Biochemist: The target is a DNA-deoxyinosine glycosylase from Bacillota.

Target sequence: MCKRIVGLDPIVFEDSKILIVGSMPSVISLKEQMYYANKTNRFWKVLEELYQESDKIKLLKTSHIALWDICHSCIRKTSADSEIKDIEPNDIQGLLETYKNIDKIICNGRTSYNTMKKYFPDIKTVYCPSTSSANARFSLEDLVKIYKKEIYE

Starting binder sequence: QTEAEKYFEENKEYVKGKEEQVKYLKGVRTLEDLKNAIENFFEGDYDKEAKIEFKTLAFQALGHLKDKGIISYDSEFYDDLEKEIEKKINQ

Folding the sequences together gives this model.
Amino acid sequence: MCKRIVGLDPIVFEDSKILIVGSMPSVISLKEQMYYANKTNRFWKVLEELYQESDKIKLLKTSHIALWDICHSCIRKTSADSEIKDIEPNDIQGLLETYKNIDKIICNGRTSYNTMKKYFPDIKTVYCPSTSSANARFSLEDLVKIYKKEIYE
Amino acid sequence: QTEAEKYFEENKEYVKGKEEQVKYLKGVRTLEDLKNAIENFFEGDYDKEAKIEFKTLAFQALGHLKDKGIISYDSEFYDDLEKEIEKKINQ
């Protein structure tokens, strides 16, 4: 049975400078109401290495990083996370108009990047490899180097 | 106990409901072991959802072993492996 799911609200501050977007939260992230809550995901390990802070909200505040996903809602066919359909996008343009200090958007993964180009072709974005543990093409060390480059440059 | 087994034990909540797939991967120590585990799993009569779950678990184990320095591979190996598994899923 197909079911429409709704993603998470953005985590964003008045002084956020970088928005990092994924496509849609995992089942575990929705359950826990926090981005990248699946402990296998390396996203927080990457940021903790860069900022030496394990408190997620404090980390985002001090790094000036905001989080959101592109999909406001979508249809998932099963309880599995693998396929989504009928995407209703979040208002990324509206967020940027509200939080004017955001001047760089990093896409966490190819799906996020391609989806941003589809729904928001006029918004400049930068691709970074997915932090998912299934993305074995990139080691944690590789991800730290790549994200560091895009966050700091 | 292998590093792959340690990984799945440390992530027991994530692999809940996927224990059958995990059994094939617990003993993996080398790239050859991983290829054998893949062949053995796909000889079974599993549905497509189980096959997709196995792919995810296999690549999680692969990445963990690489992060621990136990195995090494380049991007060409990764791409070829991913394409091979996708063919098996869609057969």

Structural biologist: All structures and effects on binding here are a prediction model's presumably reasonable guesses, not measurements.

Biochemist: What does the binder mutation Leu62→Phe do?

Structural biologist: Leu62, on the binder's fourth helix, rests against target Ala136. With phenylalanine, predicted binding is reduced. No reliable bound arrangement emerges, so I can only suspect that the ring is too bulky here. The starting design remains the template, meaning the best design so far, on which each variant is built and against which it is judged.

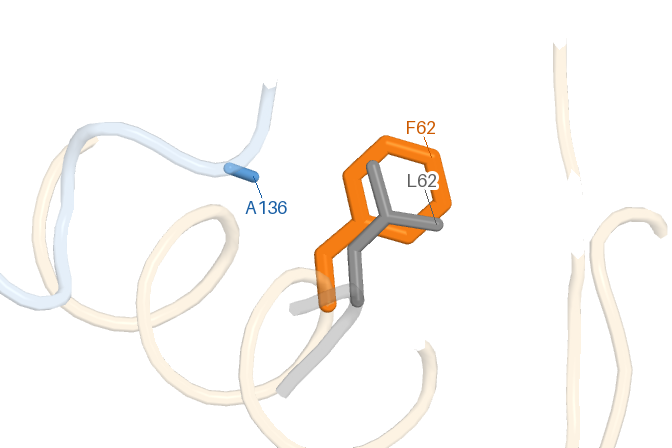
Leu62→Phe beside target Ala136, with the old side chain gray, the new one orange and the target blue. These views use one predicted model apiece and draw its polar contacts as dashes; the text follows the consensus of the predictions, so the two can differ.

Biochemist: How about Lys48→Tyr together with Gln60→Ser?

Structural biologist: Both sit on the fourth helix. Lys48 has no stable partner, while Gln60 hydrogen-bonds to target Ser133 and touches both it and Ala134. Predicted binding is greatly improved, and this becomes the template. Ser60 keeps the bond and contact with Ser133 but leaves Ala134, and Tyr48 has no consistent contact at this stage. A small polar residue may fit this target loop better, though neither mutation can take the credit alone.

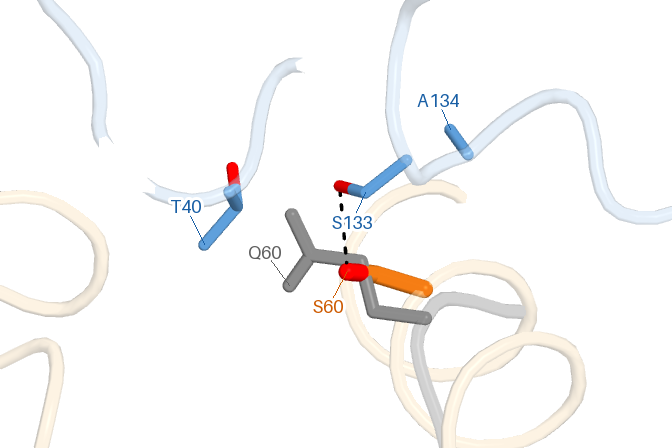
Gln60→Ser with target Thr40, Ser133 and Ala134.

Biochemist: What happens with Ser60→Glu?

Structural biologist: Replacing the serine that bonds to target Ser133 leaves predicted binding sharply reduced. Glutamate still makes that bond, and also presses on target Ala134 and hydrogen-bonds to its backbone. Extra contacts need not help: the longer side chain may crowd the loop, and partly burying a charge costs favorable interactions with water.

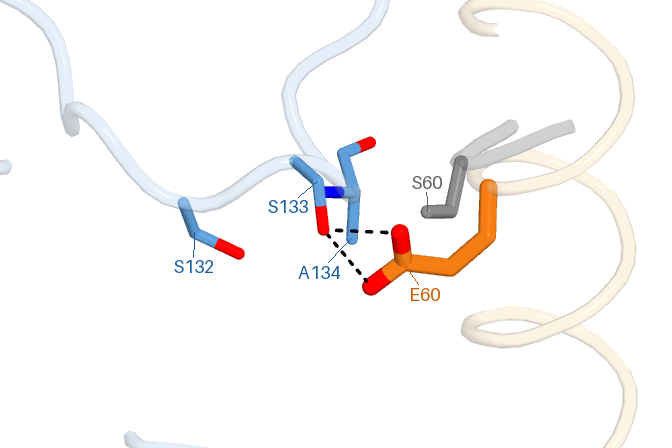
Ser60→Glu with target Ser132, Ser133 and Ala134.

Biochemist: And Tyr73→Ala?

Structural biologist: Tyr73 reaches from a binder loop to hydrogen-bond with the backbone of target Ala136. This variant has reduced predicted binding. Alanine makes no lasting contact, although binder Lys66 now touches target Arg137 and binder Ser75 hydrogen-bonds to it. The mutation removes both a hydroxyl and a ring, and the ring's bulk may help support the binder loop.

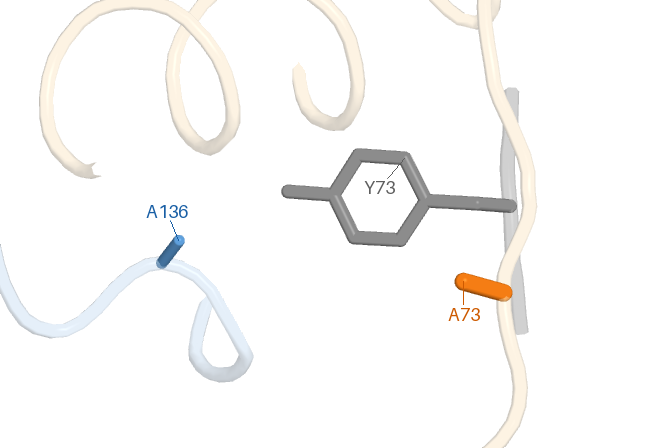
Tyr73→Ala beside target Ala136.

Biochemist: What does Glu13→Val change?

Structural biologist: Glu13, in a binder loop, lies against target Ile28 and forms a salt bridge with target Lys31. Predicted binding is greatly reduced. Valine still touches Ile28 but cannot pair with the lysine, which suggests that the negative charge matters more than nonpolar contact alone.

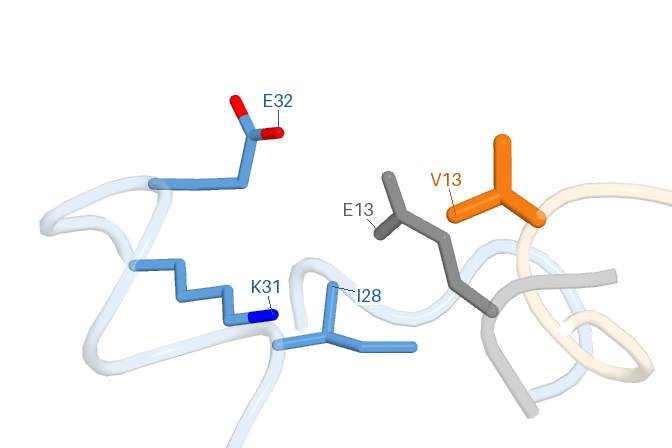
Glu13→Val with target Ile28, Lys31 and Glu32.

Biochemist: Suppose Phe59→Met is combined with Ser60→Gln.

Structural biologist: On the fourth helix, Phe59 leans on target Ala134, next to Ser60 and its bond to target Ser133. The pair gives strongly reduced predicted binding. Methionine retains the Ala134 contact, glutamine bonds to Ser133 and touches both residues, and binder Tyr7 loses contact with target Thr40. That fits a preference for a short residue at 60, but losing the aromatic ring could also contribute.

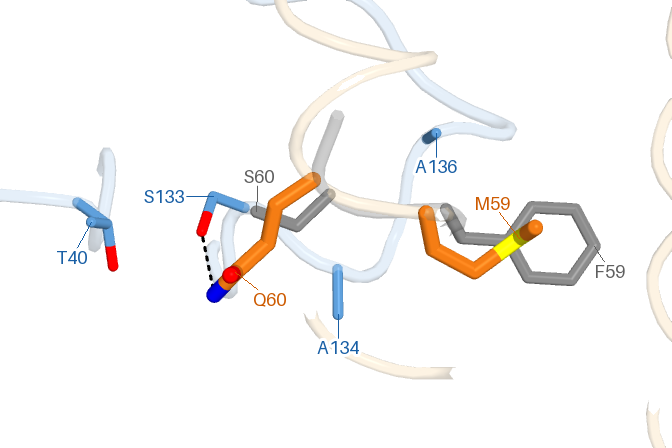
Phe59→Met and Ser60→Gln with target Thr40, Ser133, Ala134 and Ala136.

Biochemist: What about Glu13→Leu with Phe59→Tyr?

Structural biologist: In the template, Glu13 meets target Ile28 and Lys31, and Phe59 meets target Ala134. Here predicted binding is much reduced. Tyr59 still reaches Ala134, but Leu13 has no stable partner. Binder Tyr14 also leaves target Thr40, and binder Lys12 comes near the similarly charged target Lys39. The missing salt bridge is a plausible cause, given the valine result, although the tyrosine's effect cannot be separated out.

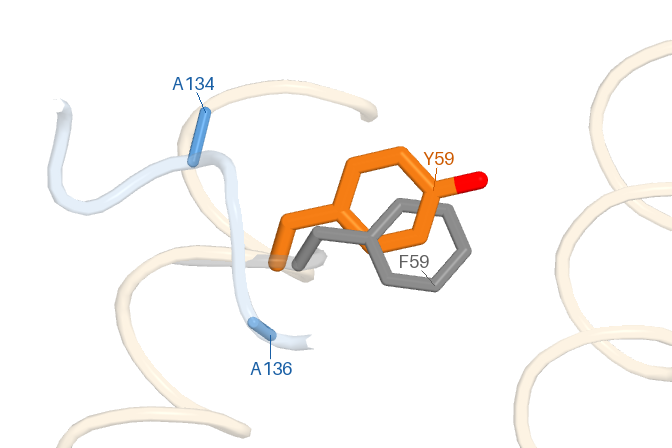
Phe59→Tyr with target Ala134 and Ala136.

Biochemist: How does Lys66→Arg fare?

Structural biologist: Lys66, on the fourth helix, makes no consistent contact with the target. Predicted binding is improved, so arginine joins the template. It hydrogen-bonds to the backbone of target Ala136 and lies against target Ser139. Its broad guanidinium group is well suited to donating hydrogen bonds to backbone oxygens, and these contacts apparently outweigh the nearby positive charge of target Arg42.

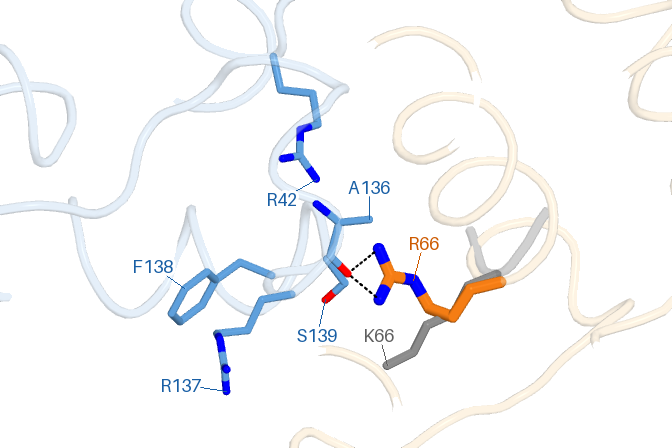
Lys66→Arg with target Arg42, Ala136, Arg137, Phe138 and Ser139.

Biochemist: And the same exchange elsewhere, Lys18→Arg?

Structural biologist: Lys18, in a binder loop, only grazes target Ser79. The result is improved predicted binding, and this mutation is carried forward too. Arg18 hydrogen-bonds to Ser79, while binder Glu53 gains bonds to that serine's side chain and backbone. Arginine may help organize a small polar network around this target loop.

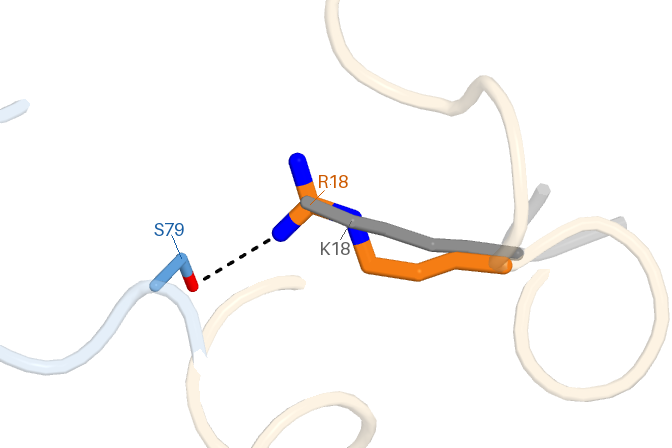
Lys18→Arg beside target Ser79.

Biochemist: What comes of Tyr14→Trp?

Structural biologist: Binder loop residue Tyr14 sits against target Asn38 and Thr40 and, in this template, hydrogen-bonds to target Ser133. Predicted binding is essentially unchanged, so tyrosine stays. Tryptophan keeps the Asn38 and Thr40 contacts, gives up the bond and reaches target Ile28. The added nonpolar contact may roughly repay the lost polar one.

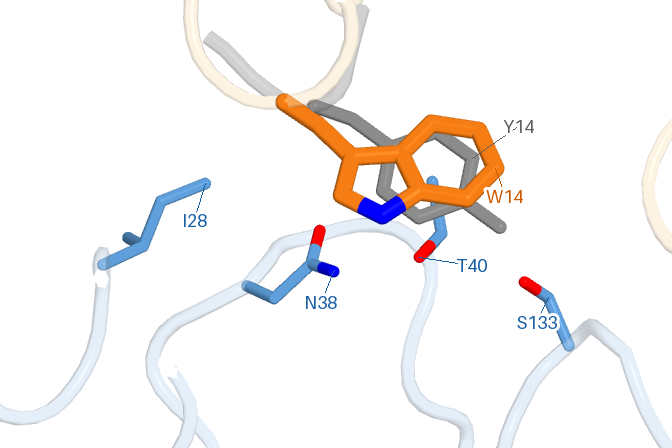
Tyr14→Trp with target Ile28, Asn38, Thr40 and Ser133.

Biochemist: Take Ser60→Tyr together with Arg66→Glu.

Structural biologist: Ser60 bonds to target Ser133, while Arg66 engages target Ala136 and Ser139, close to Arg42. With both replaced, predicted binding is greatly reduced. The binder cannot be placed with confidence, so there are no new contacts to interpret. Tyrosine may be too large, and glutamate, despite a charge that could suit Arg42, cannot donate arginine's hydrogen bond. Either or both could be responsible.

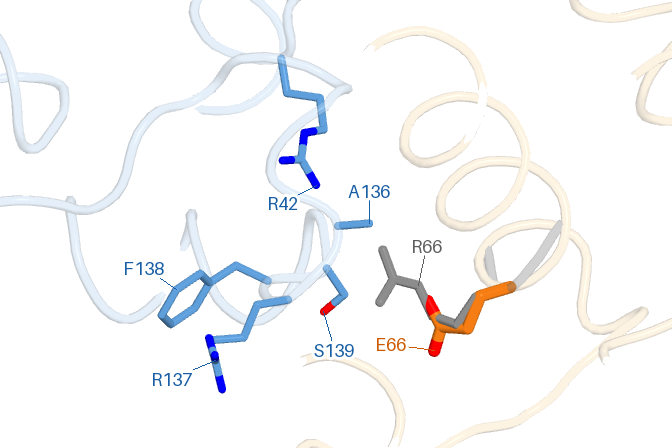
Arg66→Glu, with the variant overlaid on the template's pose, near target Arg42, Ala136 and Ser139.

Biochemist: What does Arg66→Trp do on its own?

Structural biologist: It removes the arginine that bonds to the backbone of target Ala136 and touches Ser139. Predicted binding is markedly reduced. The binder adopts a different orientation, with Trp66 against target Thr40. The rigid ring probably cannot fit where the flexible arginine does.

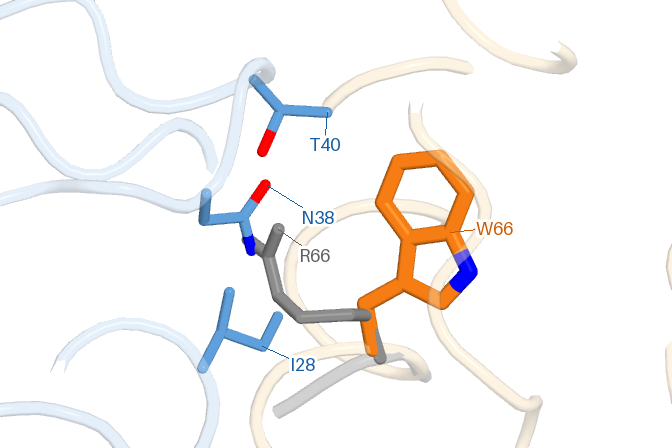
Arg66→Trp, with the old binder overlaid on the new pose, near target Ile28, Asn38 and Thr40.

Biochemist: How about Glu49→Tyr plus Glu53→Ser?

Structural biologist: Both are on the fourth helix. Glu49 touches target Lys77 and Thr78, while Glu53 touches Thr78 and bonds to target Ser79. Predicted binding is reduced by a wide margin. Tyr49 contacts target Lys77 and Ser82, Ser53 has no stable partner, and binder Ile52 leaves Thr78. Binder Ser60 gains a bond to the backbone of target Ala134. Serine is probably too short to sustain the Ser79 network, though the tyrosine may share the blame.

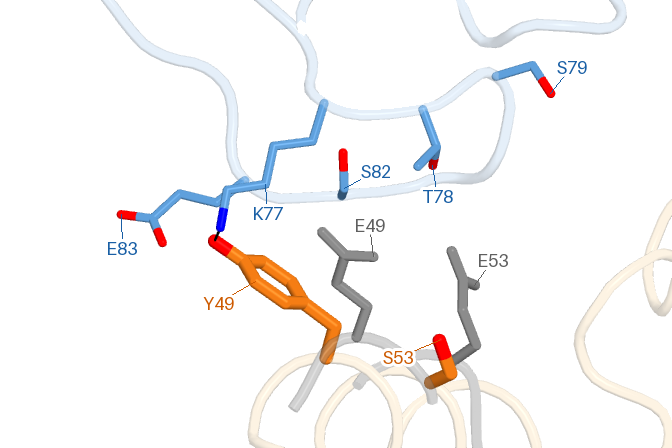
Glu49→Tyr and Glu53→Ser with target Lys77, Thr78, Ser79, Ser82 and Glu83.

Biochemist: What happens with Tyr73→Phe?

Structural biologist: This deletes the hydroxyl that bonds to the backbone of target Ala136. Predicted binding is about unchanged, and the template keeps tyrosine. Phe73 only brushes Ala136, while binder Leu62 settles against it. Since alanine at 73 is costly and phenylalanine is tolerated, the ring seems to matter more than the hydrogen bond.

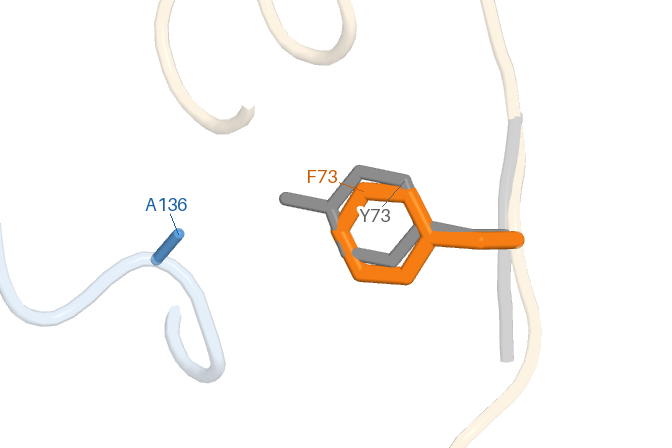
Tyr73→Phe beside target Ala136.

Biochemist: And Glu13→Lys?

Structural biologist: That reverses the charge of the residue touching target Ile28 and pairing with Lys31. Predicted binding is heavily reduced. Lysine forms its own salt bridge, with target Glu32, but binder Tyr14, Tyr48 and Ile52 lose their respective interactions with target Ser133, Glu83 and Thr78. Switching partners may shift the binder enough to loosen distant parts of the interface.

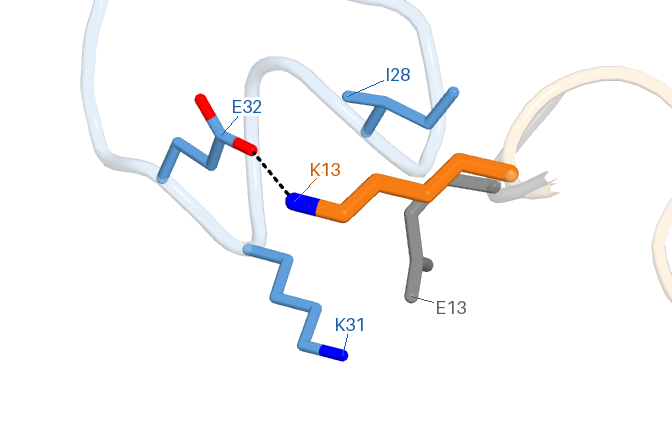
Glu13→Lys with target Ile28, Lys31 and Glu32.

Biochemist: What about Leu62→Ala?

Structural biologist: In this template, Leu62 makes only glancing contact with target Ala136. Shortening it leaves predicted binding practically unchanged, and leucine is retained. Alanine has no consistent target contact. Taken with the phenylalanine result in the starting design, this suggests a position that contributes little but has limited room.

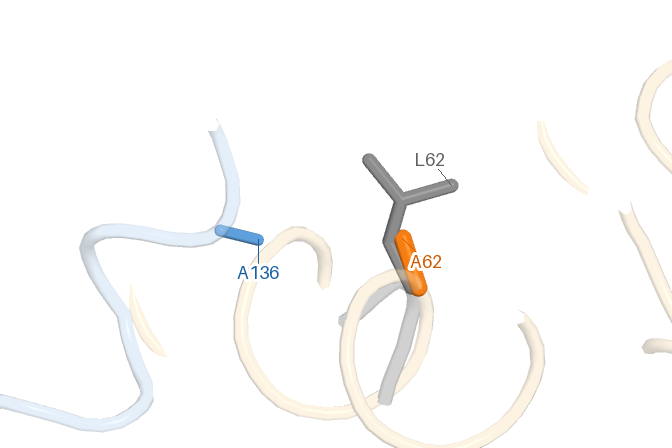
Leu62→Ala beside target Ala136.

Biochemist: Which design comes out best overall?

Structural biologist: The one carrying Lys18→Arg, Lys48→Tyr, Gln60→Ser and Lys66→Arg. Its predicted binding is greatly improved over the start, and its interface is modelled with confidence.

Final binder sequence: QTEAEKYFEENKEYVKGREEQVKYLKGVRTLEDLKNAIENFFEGDYDYEAKIEFKTLAFSALGHLRDKGIISYDSEFYDDLEKEIEKKINQ

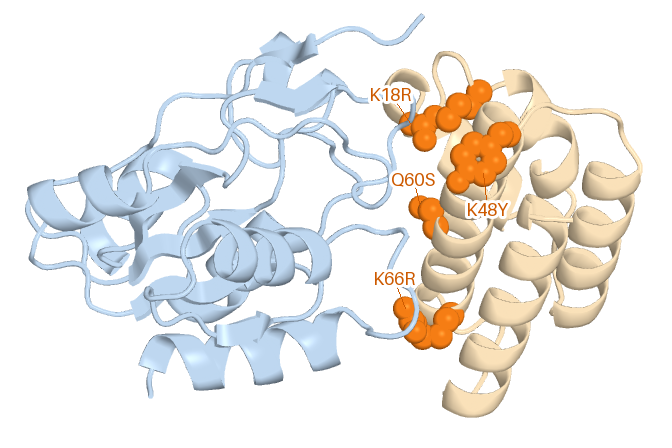
The whole final complex, with the target pale blue, the binder pale orange and side chains that differ from the start as orange spheres.

Biochemist: So what does this target want from a binder?

Structural biologist: The predictions favor well-fitted polar contacts with its loops, supported by aromatic residues. Along target residues 133 to 139, that means a small serine at binder position 60 for Ser133, arginine at 66 for the Ala136 backbone, and an aromatic ring at 73. Binder Phe59 covers target Ala134. Binder Tyr78 lies against target Ala136 and Arg137, and binder Asp79 pairs with that arginine, though no variant probes those two positions.

At target residues 77 to 83, the favored design uses binder Arg18 and Glu53 to hydrogen-bond to Ser79. Binder Glu49 and Ile52 sit alongside, and binder Tyr48 ends up bonded to target Glu83. Elsewhere, the predictions strongly favor glutamate at binder position 13, opposite target Lys31, and accept tyrosine or tryptophan at 14, against target Asn38 and Thr40.

They argue against nonpolar or positive residues at binder position 13, long side chains at 60, bulky rings at 62 or 66, alanine at 73, and replacing Glu49 and Glu53 together with tyrosine and serine.